Researcher: The target is the dihydrolipoamide acetyltransferase component of the pyruvate dehydrogenase complex from Nostocales, possibly a single domain of it.

Target sequence: MSRPFKIEIAESEEELKKRLQTANLGNQKEKLIMLWWIKSGQVKEQQEIGKRLAKDTSTVTRWLQKYRTGGLHELLEMKKALLCKTQNS

Starting nanobody: QVQLVESGGGLVQAGGSLRLSCAASGSISNIITEGWYRQAPGKQRELVATISSSGSTLYADSVKGRFTISRDNAKNTVYLQMNSLKPEDTAVYYCRHSLFRYDDYYEYWGQGTQVTVSS

Structure prediction before any mutation:
Amino acid sequence: MSRPFKIEIAESEEELKKRLQTANLGNQKEKLIMLWWIKSGQVKEQQEIGKRLAKDTSTVTRWLQKYRTGGLHELLEMKKALLCKTQNS
Amino acid sequence: QVQLVESGGGLVQAGGSLRLSCAASGSISNIITEGWYRQAPGKQRELVATISSSGSTLYADSVKGRFTISRDNAKNTVYLQMNSLKPEDTAVYYCRHSLFRYDDYYEYWGQGTQVTVSS
Repeated sequence: MSRPFKIEIAESEEELKKRLQTANLGNQKEKLIMLWWIKSGQVKEQQEIGKRLAKDTSTVTRWLQKYRTGGLHELLEMKKALLCKTQNS
Repeated sequence: QVQLVESGGGLVQAGGSLRLSCAASGSISNIITEGWYRQAPGKQRELVATISSSGSTLYADSVKGRFTISRDNAKNTVYLQMNSLKPEDTAVYYCRHSLFRYDDYYEYWGQGTQVTVSS
């Protein structure tokens, strides 16, 4: 029997859904929908997240660890290269 | 709604190749994942390959190096190129799309296409 999640999601359902509607990166969409499923109570177990996203459970575990440690910023790896945006001058 | 139609299945000799297509009709937006699954008689449906909206791919170990998943955004079509086919690849192949739209999560499945690999 899988154990229930022991993770608190700081963002509201509305915020997560808004980010899902506007996310441009596939990995960010998967991570955001994972959090929304947990926040909304649609998913109770990491194994179900893995099945829905077609990801190994170890990947899901690693994502949840990043979120627990550093919140949404760490989970979404918001250190994307900005050089493409800043090199147009 | 979204309808998914697989095509490209058939009978092929071991060592041969097939390319499966999954054409999506209807309004497609905010794709989370797309993938191919297969089910042999008496067995559970298993993941074969997935592609995310960013183009990241994941393959089952049994097909790595032989199968390639790809996407043509202009045609709303996902492909599975299957090379070096083996009898154990015999199964019904299903495409699956997952989307976030209408403020909710949706999964869509095709009807399946039979792939039979003869020795």

How does this binder sit?

Modeller: All structures and outcomes here are computed predictions, not assay results. Numbering runs sequentially along each chain rather than by an antibody scheme.

In the binder's CDR3 loop, Phe100 nestles among target Lys17, Leu20, Gln21, Ile33 and Trp36, while Tyr105 covers target Ile33 and Trp37. Binder Asp103 hydrogen-bonds to target Gln21, and binder Arg96 to the backbone of target Arg52. CDR1 lies against target Lys29, Glu30 and Ile33, and binder Leu47 and Thr50 rest on target Ala54.

Researcher: With that as the working design, what happens to binding when the binder carries N30D+R101G?

Modeller: Binding probably deteriorates. In CDR1, Asn30 hydrogen-bonds to target Lys29 and the Leu20 backbone; aspartate trades those bonds for a salt bridge to Lys29. CDR3 position 101 has no stable contact either way, but nearby Phe100 and Asp103 lose contacts with target Gln21, while binder Tyr102 gains one. Either edit could be responsible.

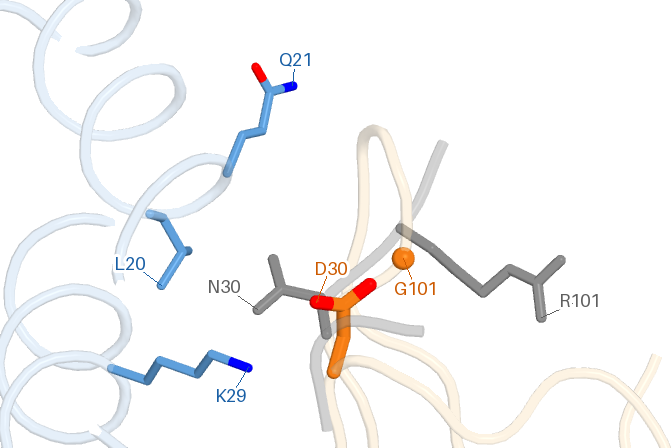
N30D+R101G beside target Leu20, Gln21 and Lys29, with old side chains gray, new ones orange and target residues blue. Dashes in these pictures mark polar contacts in a single prediction; the description keeps to bonds found in a majority of the models.

Researcher: Can the T33P+Y105N mutant out-bind the working design?

Modeller: No, it is predicted to fall far short, with no reliable placement. Proline may distort CDR1 where Thr33 meets target Glu30, and asparagine removes the ring covering target Ile33 and Trp37.

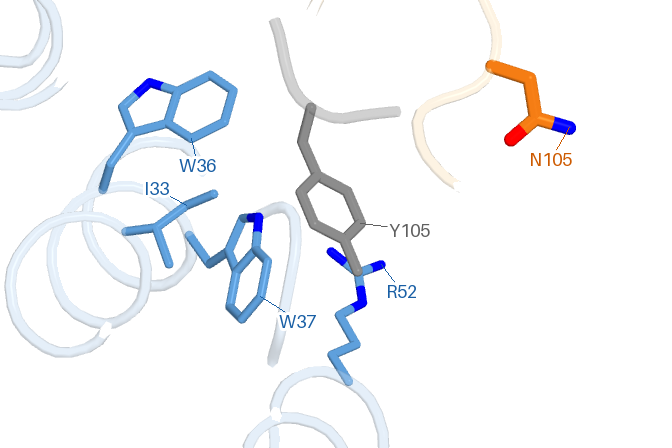
Y105N, laid onto the earlier pose, with target Ile33, Trp36, Trp37 and Arg52.

Researcher: True or false: with F100Y+D104N, the binder no longer binds as well as the working design.

Modeller: True, it is expected to bind less well, and its position is uncertain. In CDR3, Asp104 only grazes target Trp36, whereas Phe100 sits in a largely nonpolar patch that may not welcome an added hydroxyl.

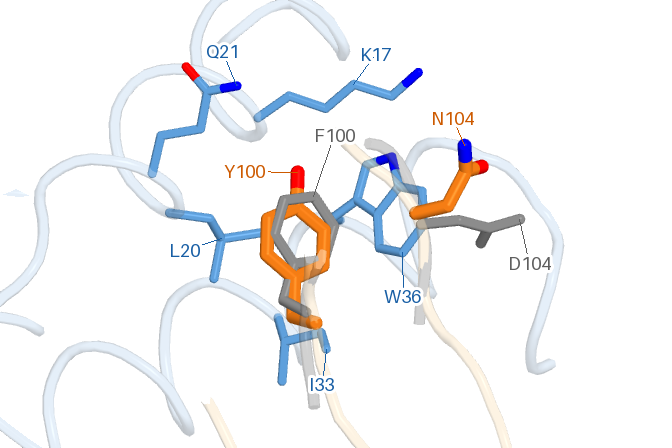
F100Y+D104N with target Lys17, Leu20, Gln21, Ile33 and Trp36.

Researcher: What happens to binding with S53L+Y105L?

Modeller: It probably deteriorates sharply. Ser53 in CDR2 skims target Gly26 and Lys29, where leucine might be too bulky, and binder position 105 loses its aromatic ring. Without a dependable bound structure, the two effects cannot be separated.

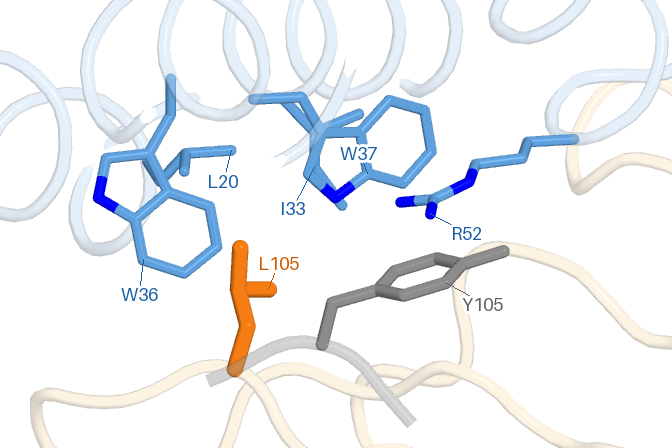
Y105L with target Leu20, Ile33, Trp36, Trp37 and Arg52.

Researcher: Can F100R+Y105F out-bind the working design?

Modeller: No, predicted binding falls far short, and no clear arrangement emerges. Arginine brings a charge to where Phe100 meets target Leu20, Ile33 and Trp36, a plausible penalty. Binder Tyr105 also loses its hydroxyl, which may contribute.

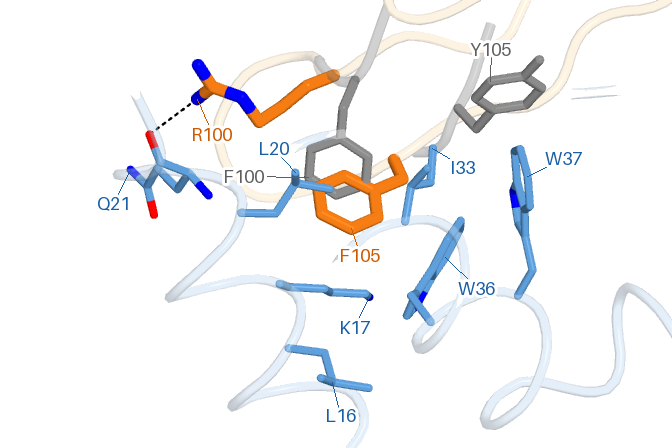
F100R+Y105F with target residues including Leu20, Ile33, Trp36 and Trp37.

Researcher: True or false: S52T+Y105F no longer binds as well as the working design.

Modeller: True, it is modelled as binding far less well, with no trustworthy placement. Ser52 in CDR2, which brushes target Glu30, gains a methyl group, and binder position 105 keeps its ring. The contacts do not explain so large a drop.

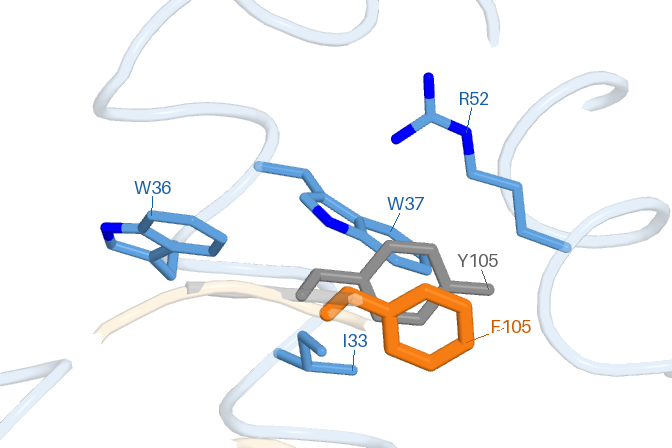
Y105F with target Ile33, Trp36, Trp37 and Arg52.

Researcher: What happens when the binder carries T50V+D103S?

Modeller: Binding probably deteriorates. Val50 in CDR2 still rests on target Ala54, and Ser103 keeps the hydrogen bond to target Gln21 but leaves Lys17. CDR2 gains bonds to target Glu30 and Lys55, while binder Asn30, Thr33 and Leu47 lose contacts. Those losses may outweigh the gains.

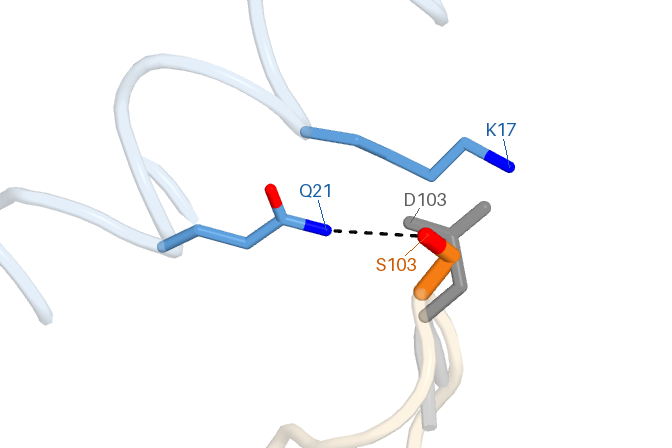
D103S with target Lys17 and Gln21.

Researcher: Can N30I+E107Q out-bind the working design?

Modeller: No, it is predicted to fall short. Ile30 touches target Gln21 and Lys29, but its side chain cannot make asparagine's hydrogen bonds, a likely cost. In CDR3, position 107 loses a faint contact with target Arg52, and binder Arg96 loses its bond there too. New CDR2 contacts apparently do not compensate.

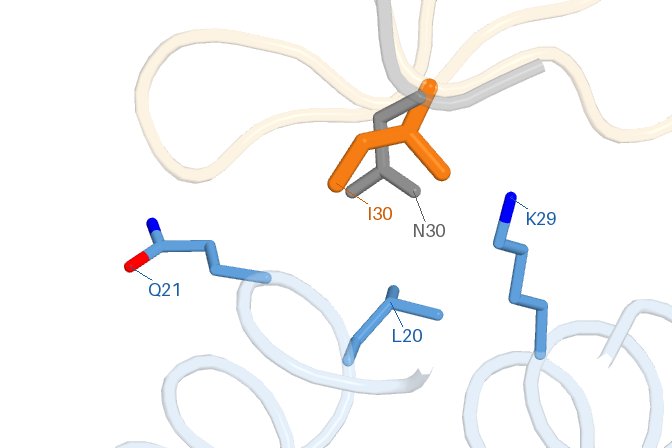
N30I with target Leu20, Gln21 and Lys29.

Researcher: True or false: T50M+R101Q+Y105L no longer binds as well as the working design.

Modeller: False; it is predicted to bind better, and becomes the working design. Leu105 keeps target Ile33 and Trp37 and adds Trp36, suggesting a good nonpolar fit. Met50 stays on target Ala54, and Gln101 grazes target Gln21. CDR2 gains hydrogen bonds to target Glu30 and the Gly26 backbone, although binder Thr33, Leu47 and Arg96 lose contacts. Y105L fares badly alongside S53L, so its company seems to matter, and no single edit earns the credit.

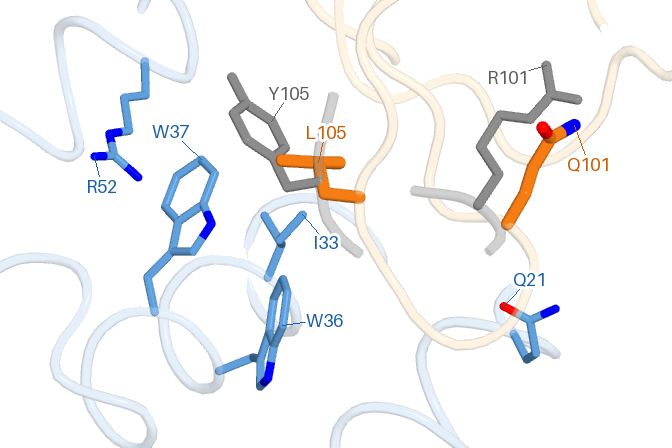
R101Q+Y105L with target Gln21, Ile33, Trp36, Trp37 and Arg52.

Researcher: What happens to binding with N30D+I31Y+S56G?

Modeller: It probably deteriorates greatly, leaving no convincing bound structure. In CDR1, Asp30 lacks the amide that donates a bond to the target's Leu20 backbone, and Tyr31 adds bulk near target Lys29. In CDR2, glycine replaces a serine that bonds to target Lys55 and the Ala54 backbone. Any of these could hurt.

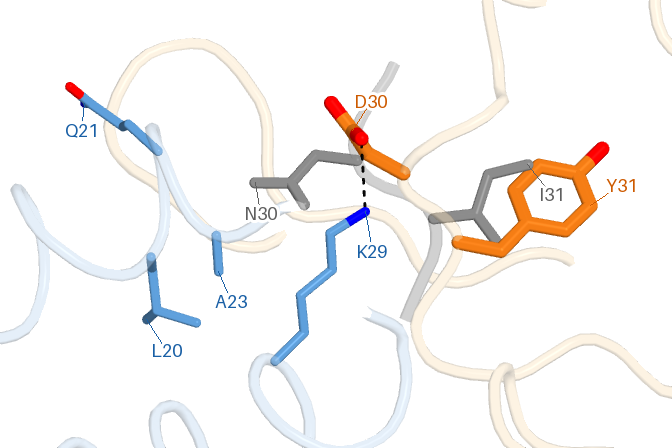
N30D+I31Y with target Leu20, Gln21, Ala23 and Lys29.

Researcher: Can Y102W+L105I out-bind the working design?

Modeller: No, it is expected to fall far short, and cannot be placed reliably. Tyr102 in CDR3 only skims target Gln21, while Leu105 fits against target Ile33, Trp36 and Trp37. Isoleucine branches nearer the backbone and may spoil that fit, or the larger tryptophan may disturb the loop.

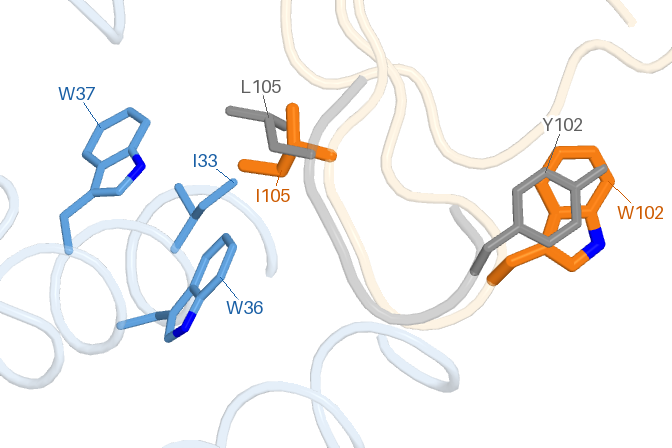
Y102W+L105I with target Ile33, Trp36 and Trp37.

Researcher: True or false: Y102R+D103S no longer binds as well as the working design.

Modeller: False; computed binding improves, and both edits are kept. Arg102, like the tyrosine, hardly meets target Gln21. Ser103 swaps aspartate's contact with target Lys17 for a hydrogen bond to Gln21. Since D103S also appears in a losing mutant, the gain may depend on Arg102 or the edits already adopted.

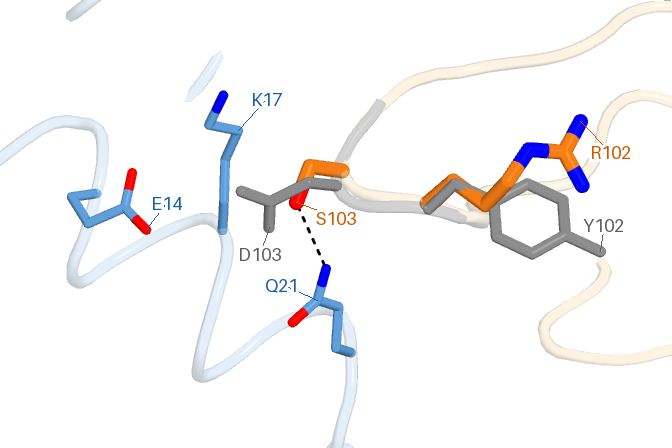
Y102R+D103S with target Glu14, Lys17 and Gln21.

Researcher: What happens when the binder carries S98E+S103L?

Modeller: Binding probably improves, and both edits join the working design. Where serine bonds only to target Gln21, Leu103 lies along target Lys17, Lys18 and Gln21, with backbone hydrogen bonds to Lys17 and Gln21. Lysine's long hydrocarbon stem can suit leucine, which may explain the gain. CDR3 position 98 has no lasting contact before or after, though an indirect effect is possible.

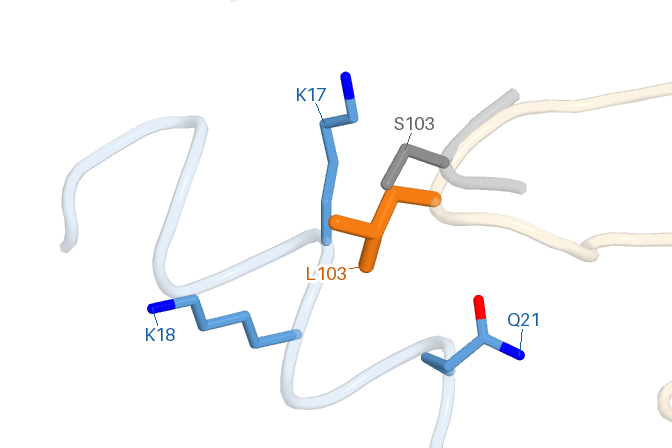
S103L with target Lys17, Lys18 and Gln21.

Researcher: Can I32M+L105F out-bind the working design?

Modeller: No, it falls far short in the prediction, with no settled orientation. Ile32 in CDR1 lies against target Lys29 and Ile33, and Leu105 against target Ile33 and Trp36. Both replacements remain nonpolar, so shape is the likelier problem.

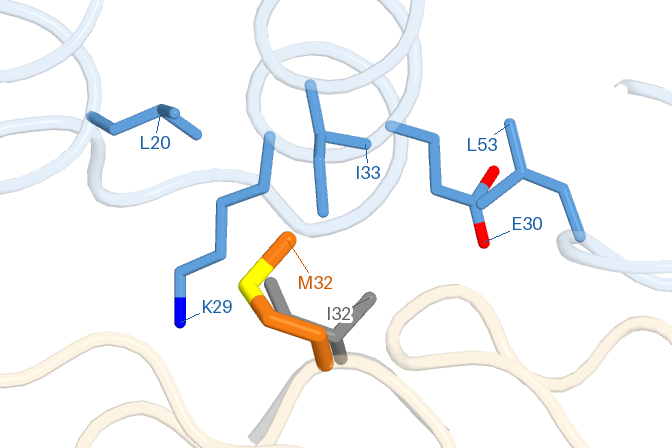
I32M with target Leu20, Lys29, Glu30, Ile33 and Leu53.

Researcher: True or false: S56A+F100I no longer binds as well as the working design.

Modeller: True, it is predicted to bind far less well, and its placement is doubtful. Alanine lacks the hydroxyl that Ser56 offers target Lys55, and isoleucine may not cover target Lys17, Leu20, Gln21 and Trp36 as the flat ring does.

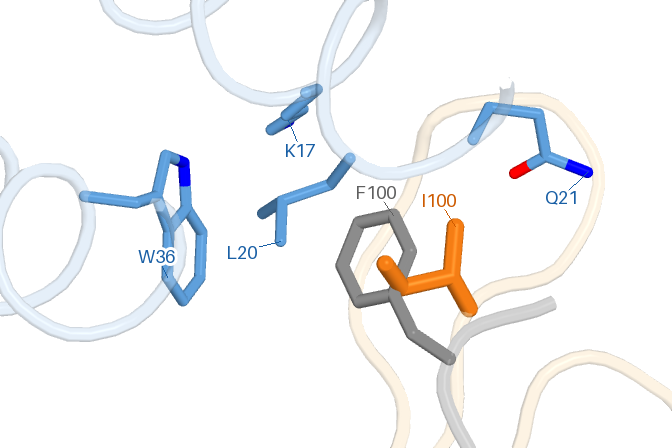
F100I with target Lys17, Leu20, Gln21 and Trp36.

Researcher: What happens to binding with S54V+L103M+L105Q?

Modeller: It probably deteriorates severely, and no credible complex emerges. Valine removes a CDR2 hydroxyl that bonds to target Glu30 and Lys55. Methionine changes the shape facing target Lys17 and Lys18, and glutamine puts a polar group by target Ile33 and Trp36. Each could contribute.

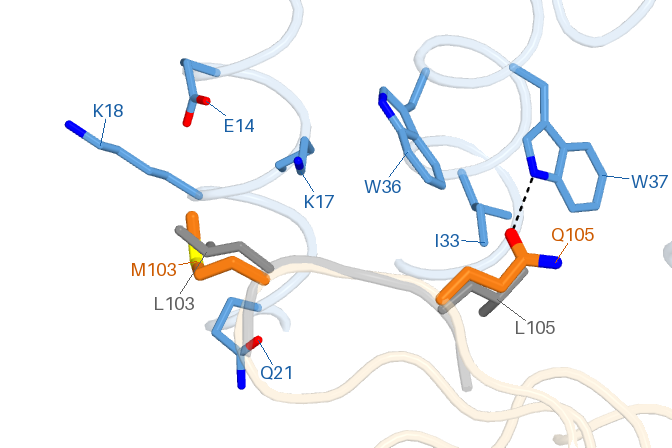
L103M+L105Q with target residues including Lys17, Lys18, Gln21, Ile33 and Trp36.

Researcher: Which design is best overall?

Modeller: The one carrying T50M+S98E+R101Q+Y102R+D103L+Y105L relative to the start. Its predicted binding is far better, and its interface is modelled with confidence.

Final sequence: QVQLVESGGGLVQAGGSLRLSCAASGSISNIITEGWYRQAPGKQRELVAMISSSGSTLYADSVKGRFTISRDNAKNTVYLQMNSLKPEDTAVYYCRHELFQRLDLYEYWGQGTQVTVSS

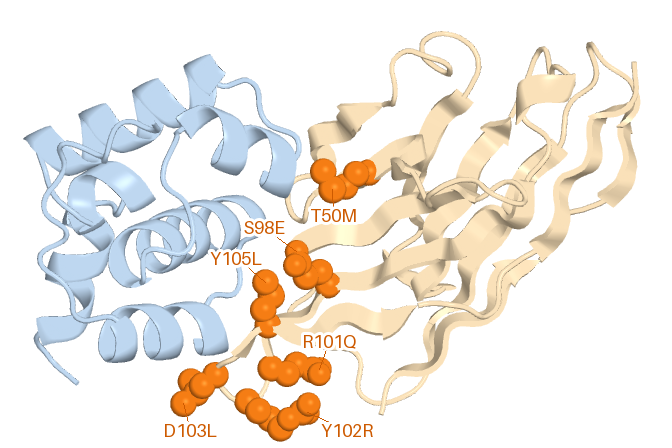
The final complex, with the target pale blue, the binder pale orange and side chains that differ from the start as orange spheres.

Researcher: So what does this target want from a binder?

Modeller: The predictions favor nonpolar CDR3 side chains of particular shapes: Phe100 against target Leu20 and Trp36, Leu105 against target Ile33 and Trp36, and Leu103 along target Lys17, Lys18 and Gln21. In CDR1 they favor Asn30, whose amide bonds to the target backbone and Lys29, and Ile32 beside target Ile33. In CDR2 they favor small hydroxyl side chains, with Ser52, Ser53, Ser54 and Ser56 bonding around target Glu30 and Lys55, while binder Met50 and Leu58 cover target Ala54.

They argue against replacing binder Phe100 or Asn30, swapping those serines for nonpolar residues, or putting a polar amide at position 105. Even conservative swaps in the nonpolar patch accompany large predicted losses. Because every mutant combines edits, these preferences remain inferences about individual positions.